Design review of a nanobody against a stress-response A/B barrel protein

The target is a eukaryotic stress-response A/B barrel domain-containing protein.

Target sequence: MAIRHVVMFQFVETATATQRQAVRDGLRALKARIPEIKAIQCNHDAGLQPTGNFDFCATVDFESINDYKVYQTHADHQQLIAEAIKPILKARAAVQFELE

Starting nanobody, numbered sequentially along the chain: QVQLQESGGGLVQAGGSLRLSCAASGHISRIIAMGWFRQAPGKEREFVGAILWSIGLKSYADSVKDRFTISRDNAKNTVYLEMNNLKPEDTAVYYCAALDDDPDDDYYDNEYSYWGQGTQVTVSS

In silico complex, binder last:
């Protein structure tokens, strides 16, 4: 059962451009390290609304629930969360749903 | 448009050490990560280690993480791989690789964008 994980982040106002970019770059670099990632796309909000949007979105596809769980607990993913994401994270929203 | 030049390979006895270097040149402003892969004869290329360029976050394959250290020199656009306590199973061609910030390629591709020519590391028993 194929799974799509969608996550959005709001960053704290004090987050620098370098810190925000490290989240995008770090997530994209995980693809080469975590073969269970079938596809990943992520970017900063395009700024099309003046207020109310989250700052960042990532979409990650997996072939199975088990592959999603391997990603969830993978050491490189957890390190990125601890060192790049959590230090600037204000809010998080996520959903995982079945692809078919 | 990015050139990667490896150096430092060679023959070493088991338990020994080597230091590989990889210098990047050309259009390097969009490089987001650099790292090392290796390929032994008859085997698939495997990840060794990488460093995220923006914040220096390091990642290693489980088989090497207590023995190998990746580092960078931002002024020289160079990444290093210090390999310690080398074993015969570390024998391979080692490739430097760089991941660029090309959104069109990242969604469906798990390969790094640019590759060096490779340097041979041979560990004798």
């Amino acid at each position: 059962m194929a799974i799509r994980h969608v996550v959005m982040f709001q960053f704290v106002e004090t987050a620098t451009a370098t810190q925000r970019q490290a989240v995008r770059d770090g997530l994209r670099a995980l693809k080469a390290r975590i073969p269970e990632i079938k596809a990943i796309q992520c970017n900063h909000d395009a700024g099309l609304q003046p207020t109310g949007n989250f700052d960042f979105c990532a979409t990650v596809d997996f072939e199975s629930i088990n592959d999603y769980k391997v990603y969830q607990t993978h050491a490189d993913h957890q390190q990125l969360i601890a060192e790049a994401i959590k230090p600037i994270l204000k809010a998080r929203a996520a959903v995982q749903f079945e692809l078919e | 448009q990015v050139q990667l030049q490896e150096s430092g390979g060679g023959l070493v006895q088991a338990g020994g050490s080597l230091r590989l270097s990889c210098a990047a040149s050309g259009h390097i402003s969009r490089i987001i990560a650099m790292g090392w892969f290796r390929q032994a004869p008859g085997k698939e290329r495997e990840f060794v280690g990488a460093i995220l360029w923006s914040i220096g976050l390091k990642s290693y394959a489980d088989s090497v993480k207590d023995r190998f250290t990746i580092s960078r020199d931002n002024a020289k656009n160079t990444v290093y791989l210090e390999m310690n306590n080398l074993k015969p199973e570390d024998t391979a061609v080692y490739y430097c690789a760089a991941l660029d910030d090309d959104p069109d390629d990242d969604y469906y591709d798990n390969e790094y964008s640019y590759w060096g020519q490779g340097t041979q590391v041979t560990v004798s028993s």

Every structure here, and every gain or loss in binding, is a computed estimate rather than a measurement.

Step 1 applies L52N, D100G and D101N to the starting design, the first baseline, and is predicted to destabilize the complex greatly. In the baseline, binder L52 in CDR2 lies against target helix residues D25 and G26. In CDR3, D100 makes a backbone hydrogen bond to target R28, and D101 forms salt bridges with target R24 and R28. The variant has no reliable pose, plausibly because it gives up nonpolar packing and charge pairing together.

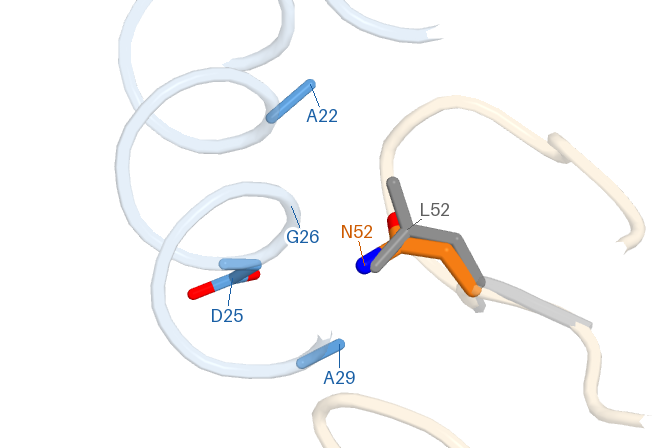
L52N is laid onto the baseline pose near target A22, D25 and G26, with the old side chain gray, the new one orange and target residues blue. The close-ups each come from a single predicted structure, whose polar contacts are dashed; the text goes by what most predictions agree on, which may be fewer bonds.

For L52F, D102I and P103V in step 2, predicted binding is far lower. Binder D102 and P103 only graze target R28 and R24, respectively, whereas L52 rests on the helix. A phenylalanine ring may be too bulky there, though the variant cannot be placed well enough to tell.

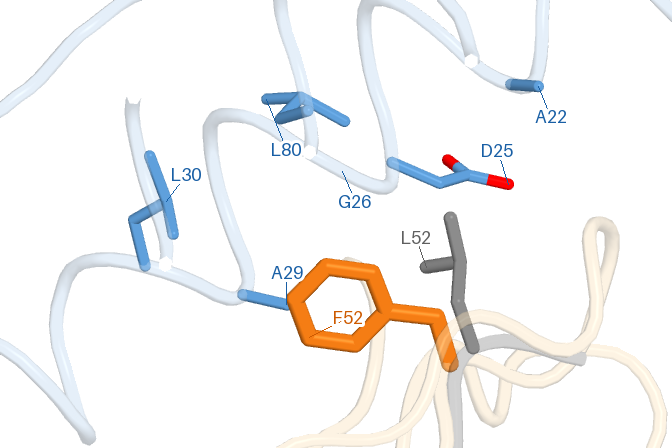
L52F is shown with target A22, D25, G26 and A29.

In step 3, I32E, D101W and N110E appear to leave the modelled nanobody much worse at binding. Binder I32 originally touches target D25 and R28, and N110 touches target K31. No dependable pose emerges. Glutamate at binder position 32 may repel target D25, and tryptophan cannot replace the salt bridges of D101.

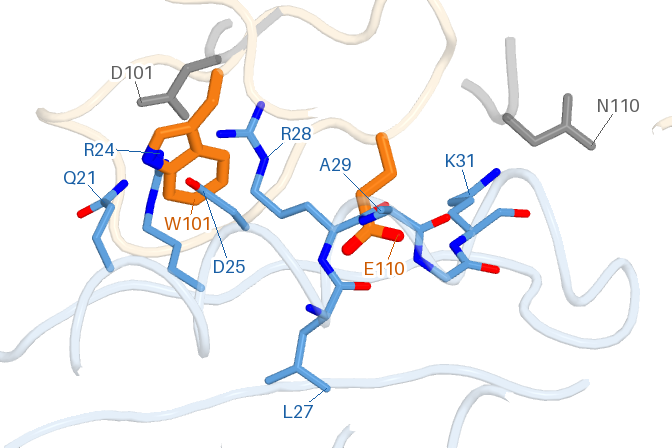
D101W and N110E are overlaid on the baseline pose beside target R24, R28 and K31.

Step 4, with S54W, L57I and Y107L, sharply destabilizes the predicted complex. Binder S54 sits against target A22, and L57 against target Q79, L80 and E83. Binder Y107 covers target A39, I40 and Q41, pairs backbones with I40 and hydrogen bonds to target D61. Crowding at 54 or lost tyrosine contacts could explain why the variant finds no clear position.

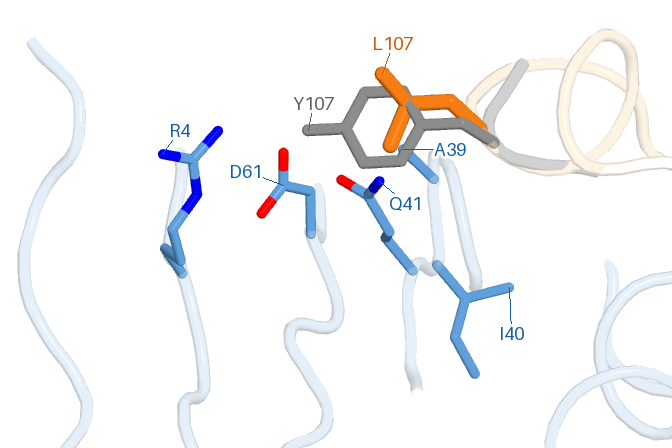
Y107L is shown with target A39, I40, Q41 and D61.

For L52E, I55V and L99H in step 5, computed binding is far lower. Binder I55 contacts target A22 and A84, and L99 contacts target A29, all small nonpolar partners suited to aliphatic side chains. The new pose is uncertain, but the replacements would shrink or polarize this patch and put an acid beside target D25.

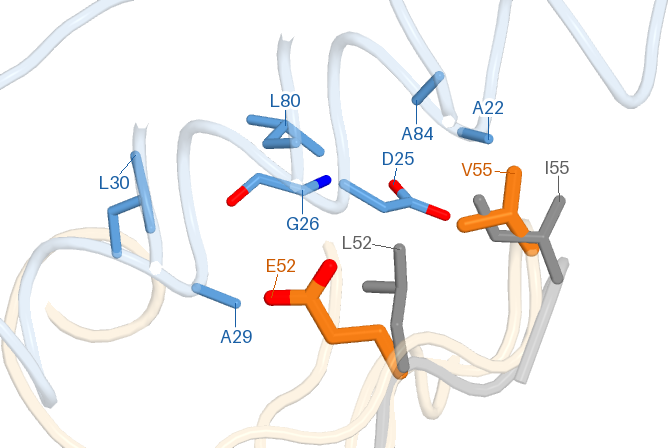
L52E and I55V are overlaid on the baseline pose near target A22, D25, G26 and A84.

In step 6, R30S, Y107P and Y108S appear to leave the modelled nanobody better at binding, and this becomes the baseline. Binder P107 keeps the backbone bond with target I40 and the contact with Q41, while giving up target A39 and D61. Binder S108 gains a backbone hydrogen bond to target K31, which Y108 only brushed. Binder position 30 has no steady contact either way, and D100 loses its bond to target R28. Proline may help by stiffening the loop, but its contribution is not isolated.

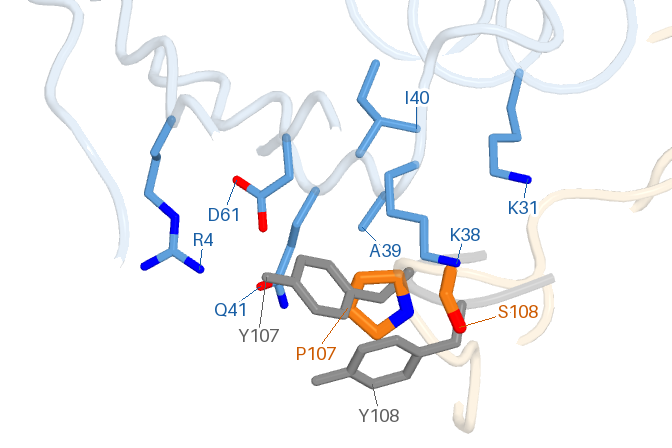
Y107P and Y108S are shown with target K31, I40, Q41 and D61.

Step 7 introduces D101R, D105W and N110Y, which are predicted to destabilize the complex severely. Binder D105 has no steady partner, while N110 touches target K31 and now bonds to the backbone of target I40. The variant has no trustworthy pose. Charge reversal at binder position 101 is a likely cause, since arginine would face target R24 and R28.

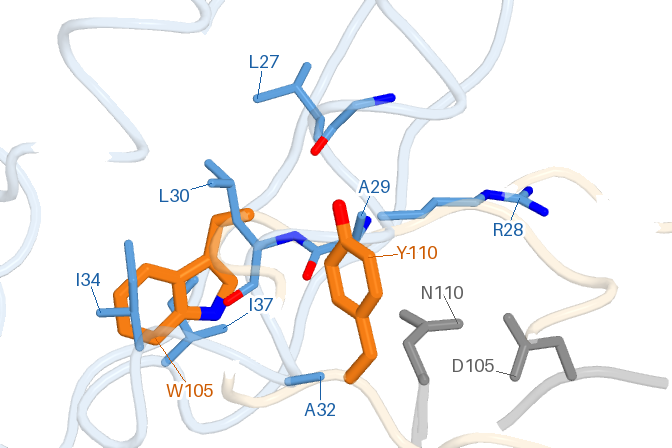
N110Y and D105W are overlaid on the baseline pose near target R28, A29 and A32.

For I32K, L52T and I55M in step 8, expected binding is much lower. These binder positions together cover target A22, D25 and G26. Lysine could in principle pair with D25, yet no convincing pose results, suggesting that this stretch of helix depends on closely fitting nonpolar side chains.

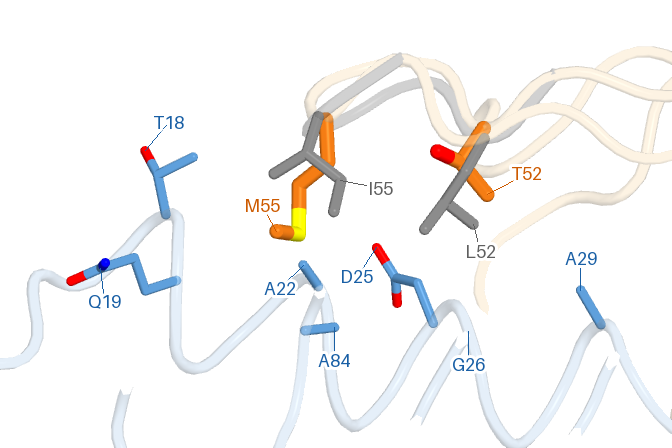
L52T and I55M are overlaid on the baseline pose beside target A22, D25 and G26.

In step 9, I32K, L99W and Y112W appear to leave the modelled nanobody far worse at binding. Binder I32, L99 and Y112 meet target D25, A29 and A32, respectively, on successive helical turns. The tryptophans may hold the binder off this surface, although the variant's placement is unresolved.

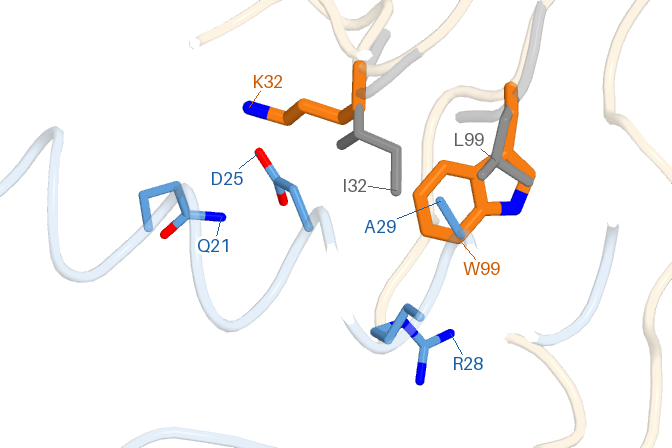
L99W and I32K are shown with target D25, R28 and A29.

Step 10, with D105W, P107L and N110W, greatly destabilizes the computed complex. Binder P107 and N110 hold CDR3 against the target strand at I40, while D105 has no lasting contact. Larger side chains may disturb the loop's fit, but there is no reliable pose to confirm it.

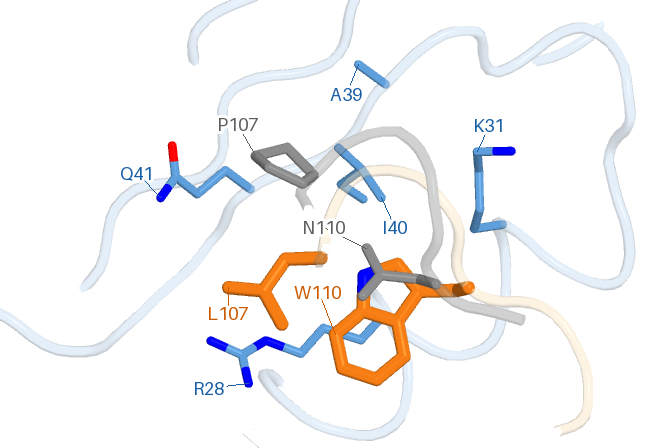
N110W and P107L are shown with target K31, I40 and Q41.

For L52A, L57G and N110M in step 11, predicted binding is far lower. Trimming the binder's leucines removes much of the surface that meets target A22, D25 and G26 on one helix and Q79, L80 and E83 on another. Methionine also lacks the amide that can bond to target I40. Any of these losses could account for the absence of a settled pose.

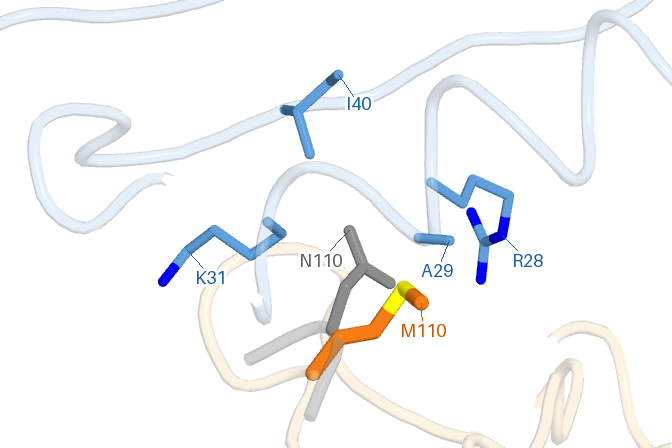
N110M is shown with target R28, K31 and I40.

In step 12, A33E and N110V appear to leave the modelled nanobody better at binding, and both join the baseline. Binder A33 had no steady contact, but E33 reaches target A29 and forms a salt bridge with target R33. Binder V110 stays against target K31 without the bond to I40. Elsewhere, binder D105 gains a salt bridge with target R28, S59 switches from target R33 and D76 to Q79, and Y60 loses its backbone bond to target R33. The new charge pairs plausibly outweigh the lost hydrogen bonds, though neither replacement is tested alone.

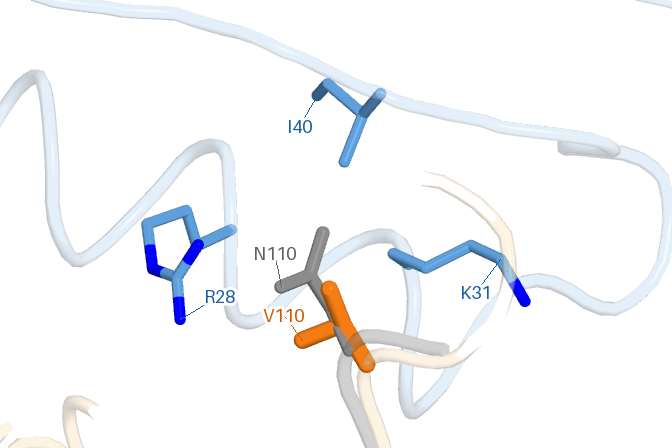
N110V is shown with target R28, K31 and I40.

Step 13 brings S54R, L57W and Y112T, and is predicted to destabilize the complex strongly. The first two add bulk where the binder already meets target A22 and the helix around L80. The third removes the ring lying against target A32 and R33. Crowding and lost packing are both plausible, with no firm pose to separate them.

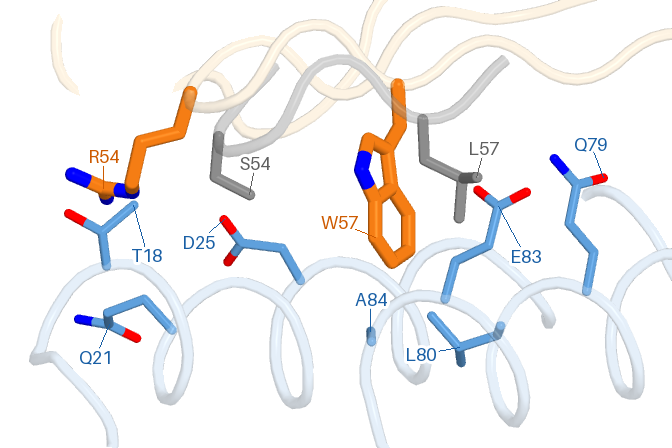
L57W and S54R are shown with target T18, Q21, Q79, L80 and E83.

For D101Y and V110Y in step 14, computed binding is much lower. Binder Y101 rests on target R28 but loses the salt bridges to R24 and R28. Binder Y110 hydrogen bonds to target R28 and touches R28, K31 and I40, and S59 regains its bond to target R33. Meanwhile, binder D105 loses its salt bridge and P107 its backbone bond to target I40. Added aromatic contact seems a poor exchange for charge pairing here.

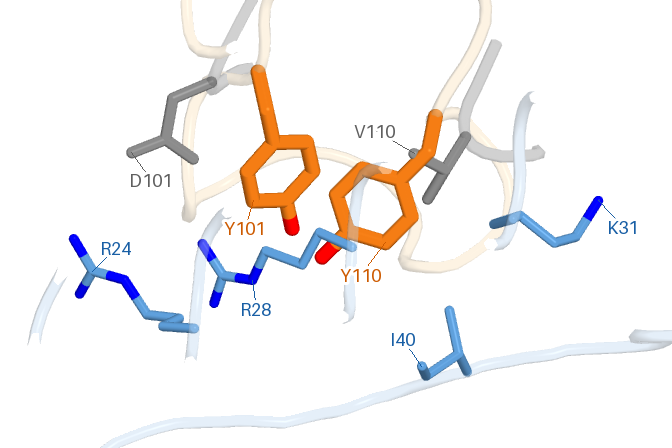
V110Y and D101Y are shown with target R24, R28, K31 and I40.

In step 15, I32F, L57V and S59R appear to leave the modelled nanobody far worse at binding. Binder F32 spreads across target D25, R28 and A29, but V57 retains only target E83. Binder R59 touches target D76 while bringing positive charge close to target R33. The salt bridges of binder E33 and D105 disappear, as does the contact of S54 with target A22. Repulsion and thinner CDR2 packing probably both contribute.

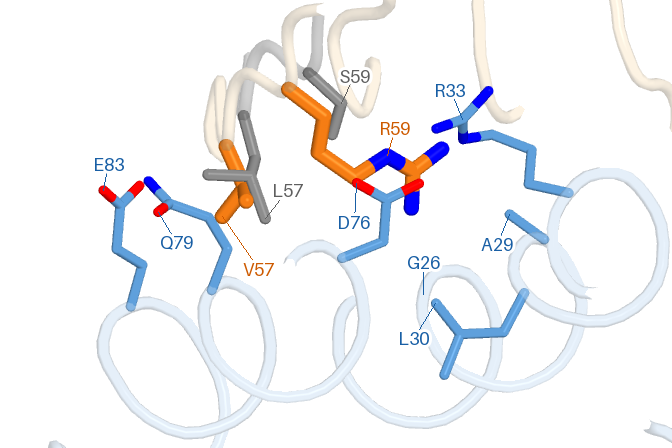
S59R and L57V are shown with target R33, D76, Q79 and E83.

Step 16, with L57H, K58H and S108L, severely destabilizes the predicted complex. Binder K58 and S108 make backbone hydrogen bonds to target Q79 and K31, respectively, which other side chains might preserve. That points tentatively to polar histidine replacing L57 against target L80, but the variant cannot be positioned with confidence.

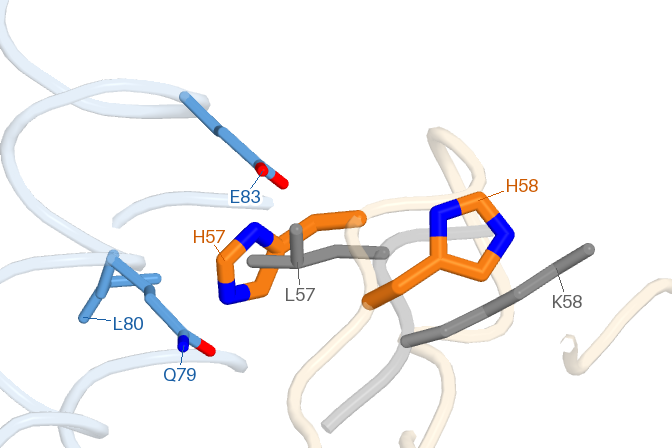
L57H and K58H are shown with target Q79, L80 and E83.

For K58T, L99I and D106S in step 17, predicted binding is higher, and all three enter the baseline. Binder T58 keeps the backbone bond to target Q79, I99 stays on target A29, and position 106 still has no steady partner. Elsewhere, binder I32 gains contact with target A29, S59 bonds to target R33, and D101 adds packing against target R28. Binder D105 loses its salt bridge, and P107 and S108 lose their backbone bonds to the target. The binder may sit better on the helix, but these mixed changes do not clearly explain the gain.

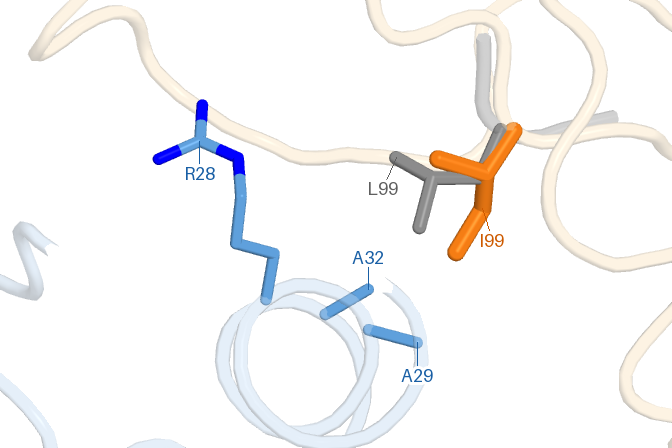
L99I is shown with target R28, A29 and A32.

In step 18, E33S, D101Q and S106T appear to leave the modelled nanobody much worse at binding. Binder S33 only skims target A29 and has no salt bridge to target R33, which also loses its bond from binder S59. Binder Q101 offers a hydrogen bond to target R28 in place of the salt bridges to R24 and R28, and T106 hardly reaches R28. Neutral polar groups seem unable to stand in for the acids.

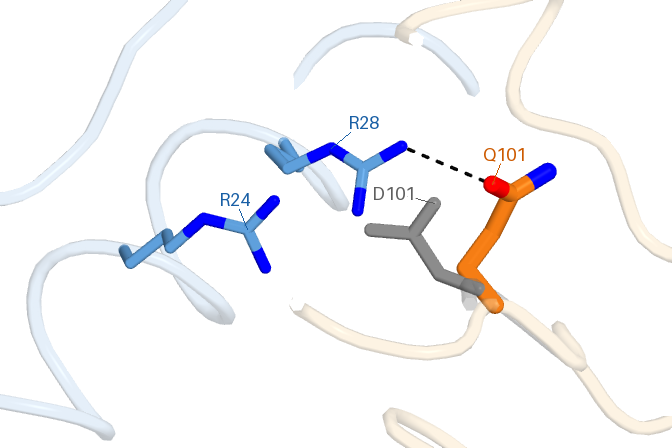
D101Q is shown with target R24 and R28.

Step 19 makes S59G, P103T and Y112R, which are predicted to destabilize the complex greatly. Binder P103 has no steady contact, but S59 bonds to target R33 and Q79, and Y112 covers target A32. Glycine removes the serine hydroxyl, and arginine adds positive charge near an already basic surface. Either could explain why no credible pose is found.

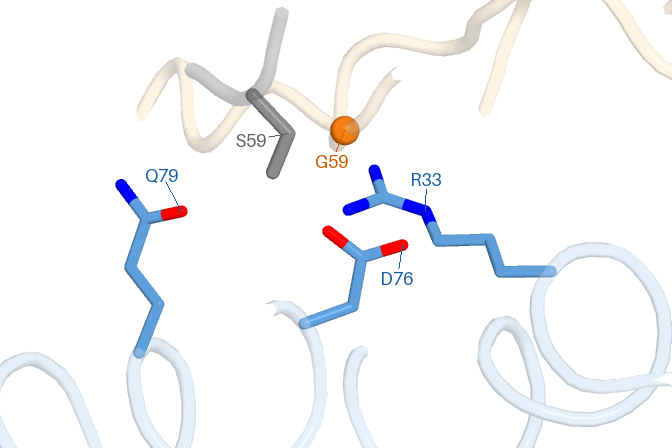
S59G is shown with target R33, D76 and Q79.

The best design is the baseline from step 17, carrying R30S, A33E, K58T, L99I, D106S, Y107P, Y108S and N110V. It is predicted to bind far better than the start, and its interface is modelled with confidence.

Final sequence: QVQLQESGGGLVQAGGSLRLSCAASGHISSIIEMGWFRQAPGKEREFVGAILWSIGLTSYADSVKDRFTISRDNAKNTVYLEMNNLKPEDTAVYYCAAIDDDPDDSPSDVEYSYWGQGTQVTVSS

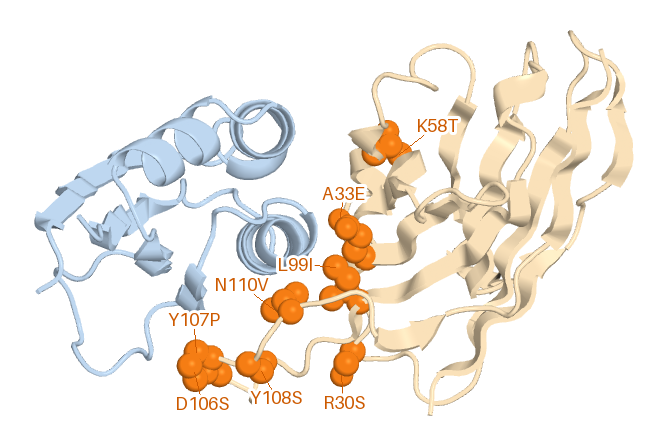
The final complex is shown with the target pale blue, the binder pale orange and side chains that differ from the start as orange spheres.

The predictions favor a binder that sets acids against the target's arginines: binder D101 against target R24 and R28, and binder E33 against target R33. Every variant that replaces D101 fares far worse, even though the aspartate lies near target D25. Between these charges, the predictions favor medium-sized aliphatic side chains. Binder I32, L52, I55 and I99 cover target A22, D25, G26 and A29, while L57 meets target Q79, L80 and E83.

Around that core, the favored binder has a small S54 beside target A22, a hydrogen-bonding S59 between target R33 and Q79, and aromatic F47 and Y112 against target R33 and A32. Compact P107 and V110 suit target Q41 and K31, and the backbone bond to target I40 appears dispensable.

The predictions disfavor neutralizing the binder's paired acids, adding positive charge near the target's arginines, making L52 or L57 smaller, larger or more polar, and placing bulky side chains at binder positions 54, 99 or 110. Because every step combines replacements, these preferences are inferred from recurring patterns, and none is established for a single residue alone.